# Fitting an antibody to a transglutaminase domain-containing protein

This site, on a transglutaminase domain-containing protein from Bacillota, poses a problem of mixed chemistry. Acidic side chains and exposed backbone need polar partners, while nearby aromatic rings and methionines offer surfaces to pack against.

Target: MLKTQAAQMGTINKAKYIHDFLINMLEHSDMSDPVKYNALQTMSAKTGVCNVYTTLFCIFSRYCGLNTGTVVYDMKDLDMKHCYNTIIMDNGEERCIDVFWDDLAGYDKYFLETKEANAISHTKR

Starting antibody Fv: VH: DVQLQESGPSLVKPSQTLSLTCSVTGDSITSGRWSWIRKFPGNRLEYMGYVGKKGSTSYNPSLKSRISITRDTSKNQYYLDLNSVTTEDTATYYCANGPRGYWGQGTLVTVSA VL: DIVLTQSPATLSVTPGNSVSLSCRASQSVYEILHWYQQKSHESPRLLIKYANILESGIPSRFSGSGSGTDFTLSINSVETEDFGMYFCQQNLIFPPTFGGGTKLEIK

Predicted complex (target, then binder):
């Protein structure tokens, strides 16, 4: 129990550091800037700017030893895709992270959401 | 306490450039997105654009050929330039950081010959 | 652009009564819908963020609900300082857009 709490705190701190690092490093590009848009498309063909955040989060988090993944889905009533990350916490629970939407929000609204909360905010709407 | 203060002329002639300054205290303009928003007579609000943490900009397509938003991080200020104004650009102009709930008091700019 | 339609345009209420204001989006904005109050000669004041999160310092008589395309701002027991304009704003699809507003006035 103590070992699990300490490991989970280390995982949370690492995820938060990477999340904040990406928000500070990246900027939402104007979609009409073809140089920036083309570079983002080479990383993922249909998700736009959100795929830069999710891909880099996976790269950095896996380098730091975290168990993370990416989810891509179709947005309801929109002809576009969105993406976010998943993370397996030290206690085995899966949580969700949307760095791109947190950058938009200006606070940690989508940081470590439960799967149920994420389904409401991301897929069931 | 974060405060935003608009400054600039209250009267601009048609075809001229409208130039406004937003002075920010209590937070760094490199911490987020800093916007210009205007309110027309009749209570219609229009989001004009923003300058972001790294200095990149995004503009409302309705204004894209006429608008420029810039900043000076050493003065903690950001600026609006709106070119080729007409009387339809008469509005109260606000600087704002909407997600954080920060708005300036607004400045009325009248475009008239 | 996403169009936000607010109704009614004007709502007359006696202080102490409760009201609900409607905002409808032309397409889903998920929960990324905010409510602002603006009194005469003042700047907009953020009331509710992300459909139902009360902004710090806003009285608990204000609440928000809804998702997708249909949103409601509720004011329980309206007070005299609540009269003014109310705007909804979406921030999912750039540019952010505002509704046309609802004027809340004394009956």
């Amino acid at each position: 129990m103590l070992k699990t709490q300490a490991a989970q705190m280390g995982t949370i701190n690492k995820a938060k550091y990477i999340h904040d690092f990406l928000i500070n490093m990246l900027e939402h590009s104007d979609m009409s800037d073809p140089v920036k848009y083309n570079a983002l498309q080479t990383m993922s063909a249909k998700t736009g700017v959100c795929n830069v955040y999710t891909t880099l989060f996976c790269i950095f988090s896996r380098y730091c030893g975290l168990n993370t993944g990416t989810v891509v889905y179709d947005m309801k009533d929109l002809d576009m895709k969105h993406c976010y990350n998943t993370i397996i916490m030290d206690n085995g629970e899966e949580r969700c992270i949307d760095v791109f939407w947190d950058d938009l929000a200006g606070y940690d609204k989508y940081f470590l959401e439960t799967k149920e909360a994420n389904a409401i905010s991301h897929t069931k709407r | 306490d974060v405060q935003l203060q608009e400054s600039g002329p209250s009267l601009v002639k048609p075809s001229q450039t409208l130039s406004l300054t937003c002075s920010v205290t209590g937070d760094s303009i490199t911490s987020g997105r800093w916007s210009w928003i205007r309110k027309f007579p009749g209570n219609r609000l229009e989001y004009m654009g923003y300058v972001g943490k790294k200095g990149s900009t995004s503009y409302n397509p309705s204004l894209k050929s006429r608008i420029s938003i810039t900043r000076d991080t050493s003065k903690n200020q950001y600026y609006l330039d709106l070119n080729s104004v007409t009387t339809e650009d008469t509005a109260t102009y606000y600087c704002a950081n909407g997600p954080r709930g920060y708005w300036g008091q607004g400045t009325l700019v009248t475009v008239s010959a | 652009d996403i169009v936000l339609t607010q109704s009614p345009a004007t709502l007359s209420v006696t202080p102490g009564n409760s009201v609900s204001l409607s905002c409808r989006a032309s397409q889903s904005v998920y929960e990324i819908l905010h409510w602002y109050q603006q009194k005469s000669h003042e700047s907009p004041r953020l009331l509710i963020k992300y459909a139902n999160i009360l902004e710090s310092g806003i009285p608990s008589r204000f609440s928000g609900s809804g998702s997708g395309t249909d949103f409601t701002l509720s004011i329980n027991s309206v007070e005299t300082e609540d009269f003014g304009m109310y705007f909804c704003q979406q921030n999912l699809i750039f540019p952010p857009t505002f509704g046309g507003g609802t004027k809340l006035e004394i009956k």

Numbering is sequential along each chain. Binder residues are marked VH or VL, and all others belong to the target. Each mutant is compared with the working design, the best so far. All structures and effects are computed predictions about the interface, not measurements.

## VH CDR-H2

Q: VH Lys54 packs against Met25 and Glu27 and hydrogen-bonds to Asn24's backbone and to Glu27. Is VH Lys54Asn neutral for binding?

A: No, it is predicted to be very detrimental. No reliable pose emerges. Asparagine may be too short to preserve the packing.

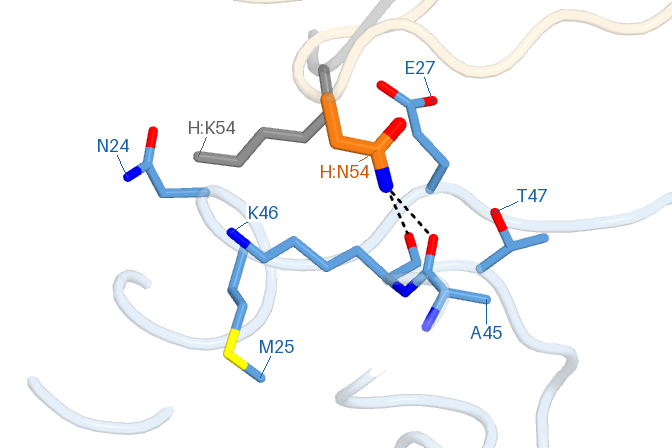
VH Lys54Asn near Asn24, Met25 and Glu27, with the old side chain gray, the new one orange and target residues blue. Dashes in these pictures mark polar contacts in a single prediction; only those that persist from model to model count as bonds in the text.

Q: VH Lys53 forms a salt bridge with Asp103 and hydrogen-bonds to Ile23's backbone and to Glu27. Does VH Lys53Ile favour binding or disfavour it?

A: The prediction strongly disfavours it. The pose is uncertain, perhaps because isoleucine brings neither charge nor a side-chain donor to this polar patch.

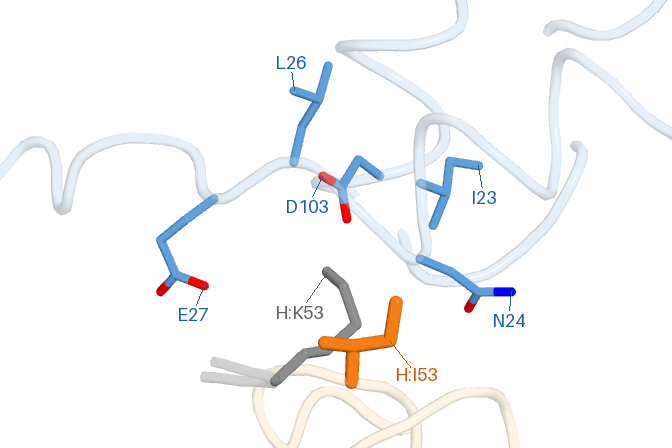
VH Lys53Ile near Ile23, Glu27 and Asp103.

## Loops of both chains

Q: VH Arg33 hydrogen-bonds to His28, VL Ser28 touches Asp77, and VL Tyr50 lies against Ala105, Tyr107 and Lys109. Would VH Arg33Gln, VL Ser28Gly and VL Tyr50Arg be expected to raise or lower binding?

A: Lower it sharply, most likely. The complex cannot be placed reliably. Arginine beside Lys109 could be repelled, but any of these substitutions may be responsible.

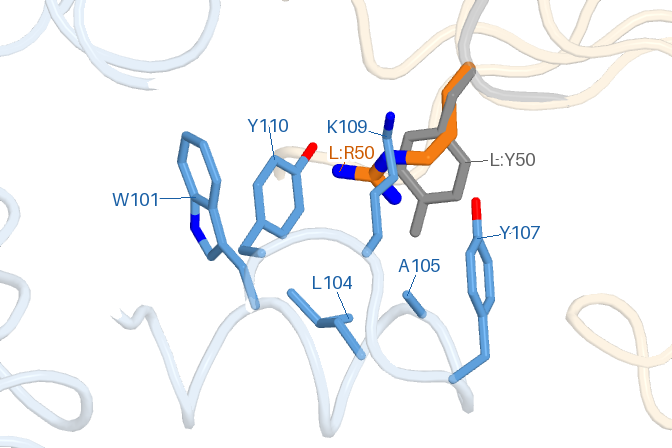
VL Tyr50Arg, overlaid on the earlier pose, near Ala105, Tyr107 and Lys109.

Q: VL Ser28 touches Asp77, and VL Ile53 grazes Tyr107 and Lys109. VL Tyr30 packs against Met75, His122 and Arg125 and hydrogen-bonds to Lys76's backbone. Following VL Ser28Gly, Tyr30Phe and Ile53His, how does the binder compare?

A: It is predicted to bind far worse, with no trustworthy pose. Glycine might loosen the loop, and phenylalanine lacks the hydroxyl, but neither effect is isolated.

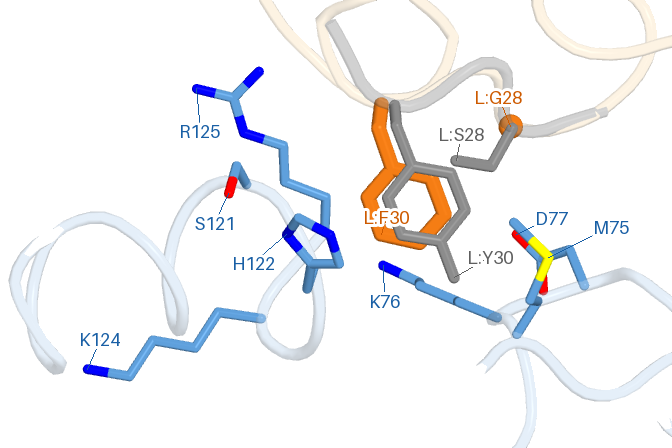
VL Tyr30Phe and Ser28Gly, overlaid on the earlier pose, near Met75, Lys76 and Asp77.

Q: VH Ser56 touches Glu27, VH Pro99 brushes Leu104 and Ala105, and VL Tyr50 covers Ala105, Tyr107 and Lys109. If I introduce VH Ser56Tyr, VH Pro99Arg and VL Tyr50Val, does binding go down?

A: No, predicted binding goes up, and this mutant becomes the working design. VH Tyr56 packs against Glu27 and Lys36. VH Arg99 pairs with Asp108 and hydrogen-bonds to Asp102's backbone. VL Val50 nestles against Tyr107, Lys109 and Tyr110. The pose shifts, and VH Lys53 trades its Asp103 salt bridge for one with Glu27. Added charge pairing and reduced bulk plausibly help, though the credit cannot be divided.

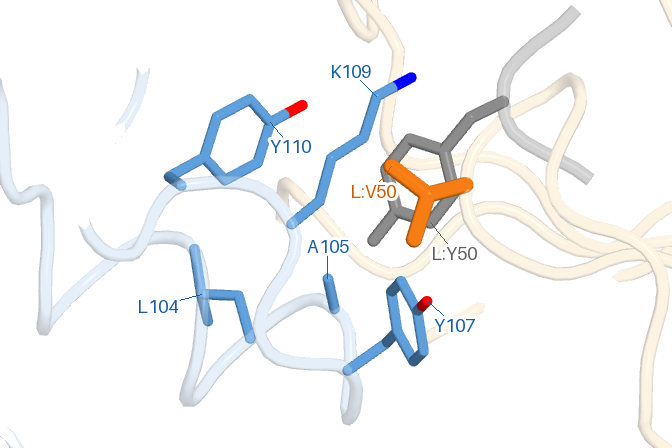
VL Tyr50Val near Tyr107, Lys109 and Tyr110.

Q: VH Gly52 only skims Glu27. Would VH Gly52Ser hurt the binder's grip?

A: No, modelled binding holds about steady, so glycine stays. Serine hydrogen-bonds to Glu27, but VH Lys53 loses its backbone bond to that residue, which may offset the gain.

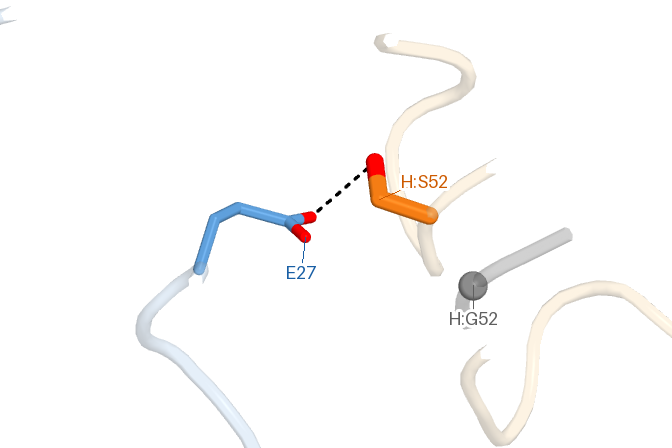
VH Gly52Ser beside Glu27.

Q: VH Lys53 pairs with Glu27, VH Arg99 pairs with Asp108, and VL Val50 packs against Tyr107, Lys109 and Tyr110. Is combining VH Lys53Tyr, VH Arg99Tyr and VL Val50Tyr neutral?

A: No, the computed penalty is large, and no dependable pose appears. Tyrosines cannot form those salt bridges, and their rings may crowd the interface.

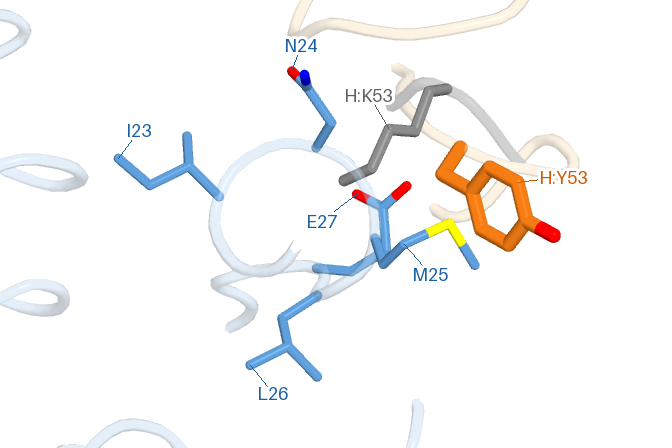
VH Lys53Tyr, overlaid on the earlier pose, near Ile23, Asn24 and Glu27.

Q: VL Glu31 pairs with Lys109 and hydrogen-bonds to Tyr110, VL Val50 packs against both, and VL Asn91 hydrogen-bonds to Leu104's backbone. Do VL Glu31Thr, Val50Tyr and Asn91Asp favour binding?

A: They are predicted to disfavour it heavily, leaving the pose unresolved. Aspartate may sit badly near a backbone carbonyl, or tyrosine may no longer fit the shifted interface.

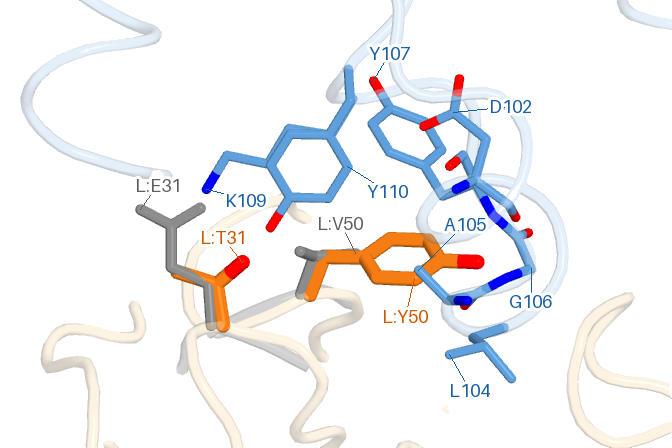
VL Val50Tyr and Glu31Thr, overlaid on the earlier pose, near Tyr107, Lys109 and Tyr110.

Q: VH Lys54 now only grazes Met25 and Glu27. VL Glu31 engages Lys109 and Tyr110, and VL Lys49 touches Tyr107 and hydrogen-bonds to Gly106's backbone. Should VH Lys54Trp, VL Glu31Ser and VL Lys49Phe raise or lower binding?

A: Neither; predicted binding is about the same, and none is kept. VH Trp54 packs against Met25 and Lys46, VL Ser31 touches Lys109, and VL Phe49 lies against Tyr107. New packing may compensate for lost salt bridges.

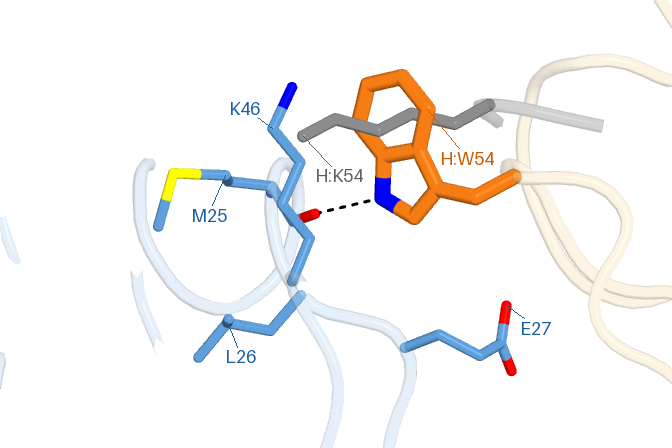
VH Lys54Trp near Met25, Glu27 and Lys46.

## Around Trp101 and Ala105

Q: VL Ile32 packs against Trp101 and Ala105. Following VL Ile32Trp, how does the binder compare?

A: It is expected to bind much worse, and its placement is uncertain. The indole is probably too large for the space isoleucine fills.

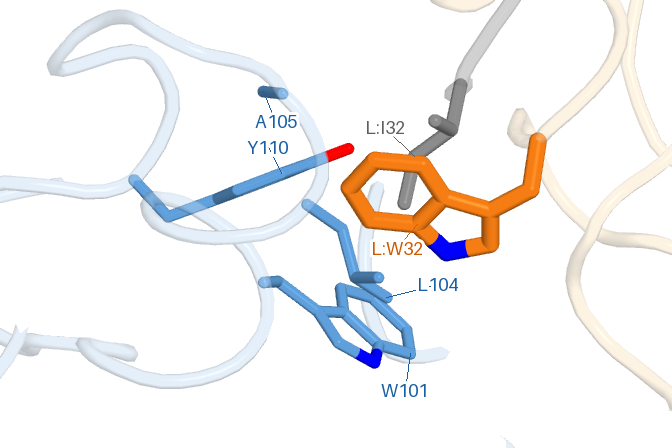
VL Ile32Trp near Trp101 and Ala105.

Q: Alongside VL Ile32, VL His34 hydrogen-bonds to Ala105's backbone and VL Val50 rests against Tyr107, Lys109 and Tyr110. If I introduce VL Ile32Phe, His34Tyr and Val50Trp, does binding go down?

A: Yes, it drops steeply in the prediction. No credible pose forms. Every side chain grows, so crowding is a reasonable guess.

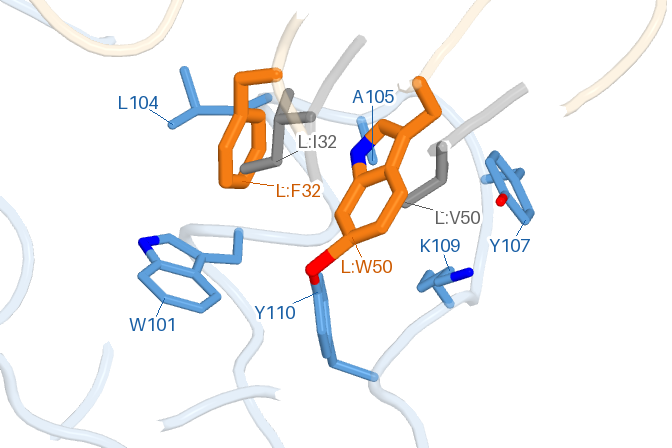
VL Val50Trp and Ile32Phe near Trp101, Ala105 and Tyr107.

Q: VH Arg33 now pairs with Asp103, VH Arg99 pairs with Asp108, and VL Val50 adjoins Lys109. Would VH Arg33Leu, VH Arg99Tyr and VL Val50Trp hurt the grip?

A: Yes, they are predicted to weaken it greatly, with no convincing pose. Stripping the aspartates of their partners, adding bulk, or both could explain this.

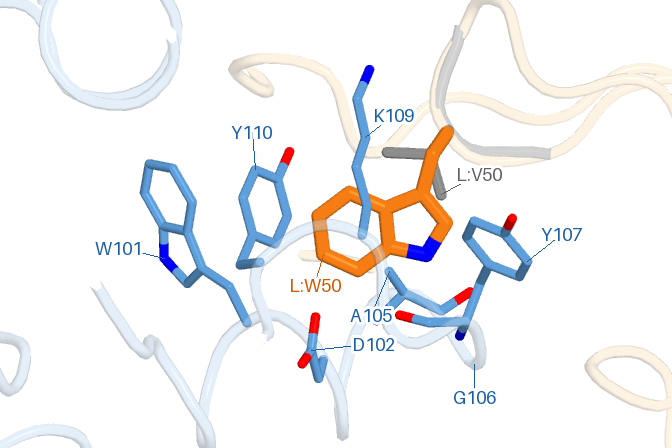
VL Val50Trp, overlaid on the earlier pose, near Tyr107, Lys109 and Tyr110.

## VL CDR-L3 and framework

Q: VL Asn91 hydrogen-bonds to Leu104's backbone. Is VL Asn91Lys neutral?

A: No, it is predicted to be beneficial and joins the working design. Lysine loses that bond and only brushes Leu104, so the contacts do not explain the gain.

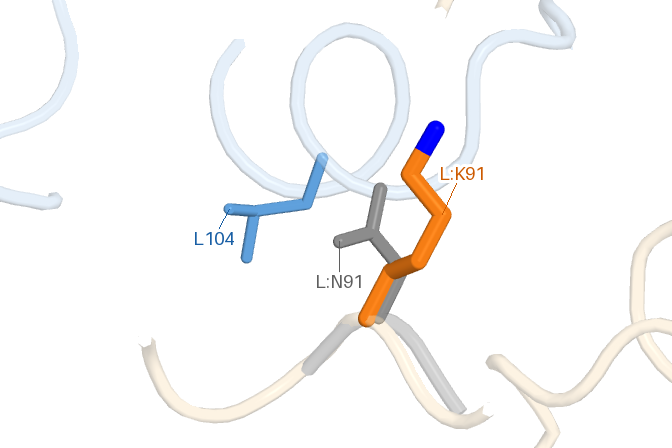
VL Asn91Lys beside Leu104.

Q: VL Lys49 touches Tyr107, VL Ile93 grazes Met31, and VL Phe94 has no steady target contact. Do VL Lys49Trp, Ile93Lys and Phe94Arg favour binding or disfavour it?

A: The prediction favours them, and all are kept. VL Trp49 packs against Tyr107, VL Lys93 skims Leu78 and Met80, and VL Arg94 reaches His28, while VL Leu92 loses Trp101. Broader aromatic packing or the His28 contact may contribute, but neither is tested alone.

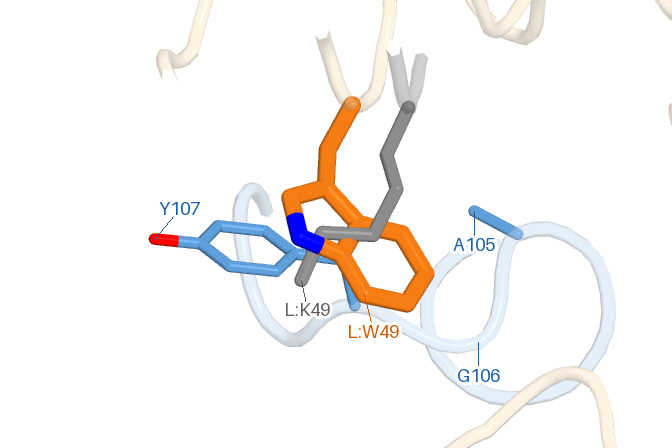
VL Lys49Trp near Gly106 and Tyr107.

## What the target wants

The best design carries VH Ser56Tyr and Pro99Arg with VL Lys49Trp, Tyr50Val, Asn91Lys, Ile93Lys and Phe94Arg. Its pose is confidently modelled, and it is predicted to bind far better than the start.

Final design: VH: DVQLQESGPSLVKPSQTLSLTCSVTGDSITSGRWSWIRKFPGNRLEYMGYVGKKGYTSYNPSLKSRISITRDTSKNQYYLDLNSVTTEDTATYYCANGRRGYWGQGTLVTVSA VL: DIVLTQSPATLSVTPGNSVSLSCRASQSVYEILHWYQQKSHESPRLLIWVANILESGIPSRFSGSGSGTDFTLSINSVETEDFGMYFCQQKLKRPPTFGGGTKLEIK

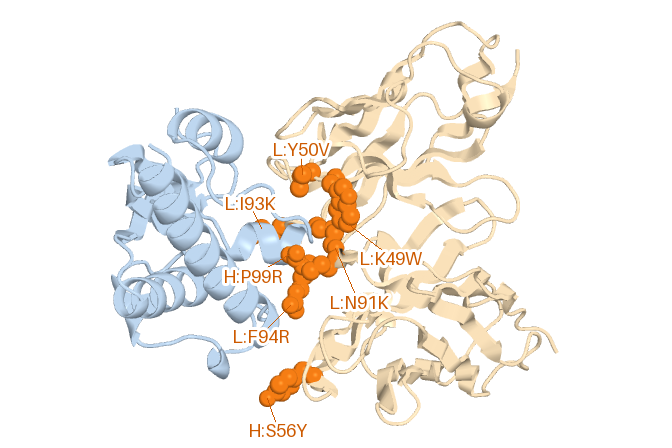
The final complex, with the target pale blue, the binder pale orange and side chains that differ from the start as orange spheres.

The predictions favour long, basic side chains on VH: Arg33 against Glu27 and Asp103, Lys53 against Asn24 and Glu27, and Arg99 against Asp108. VH Tyr56 adds packing on Glu27.

On VL, they favour compact hydrophobic residues, with Ile32 against Trp101 and Ala105 and Val50 against Lys109, while His34 hydrogen-bonds to Ala105's backbone. Rings find room at VL Tyr30, against Met75 and Trp101, and at VL Trp49, against Tyr107. VL Lys91 is preferred to asparagine, and VL Arg94 extends the interface at His28.

They argue against removing the charge at VH 33, 53 or 99 and against large rings at VL 32 or, in the shifted pose, VL 50. Only VH 53 and VL 32 have single substitutions behind those warnings; the rest are inferred from combined mutants.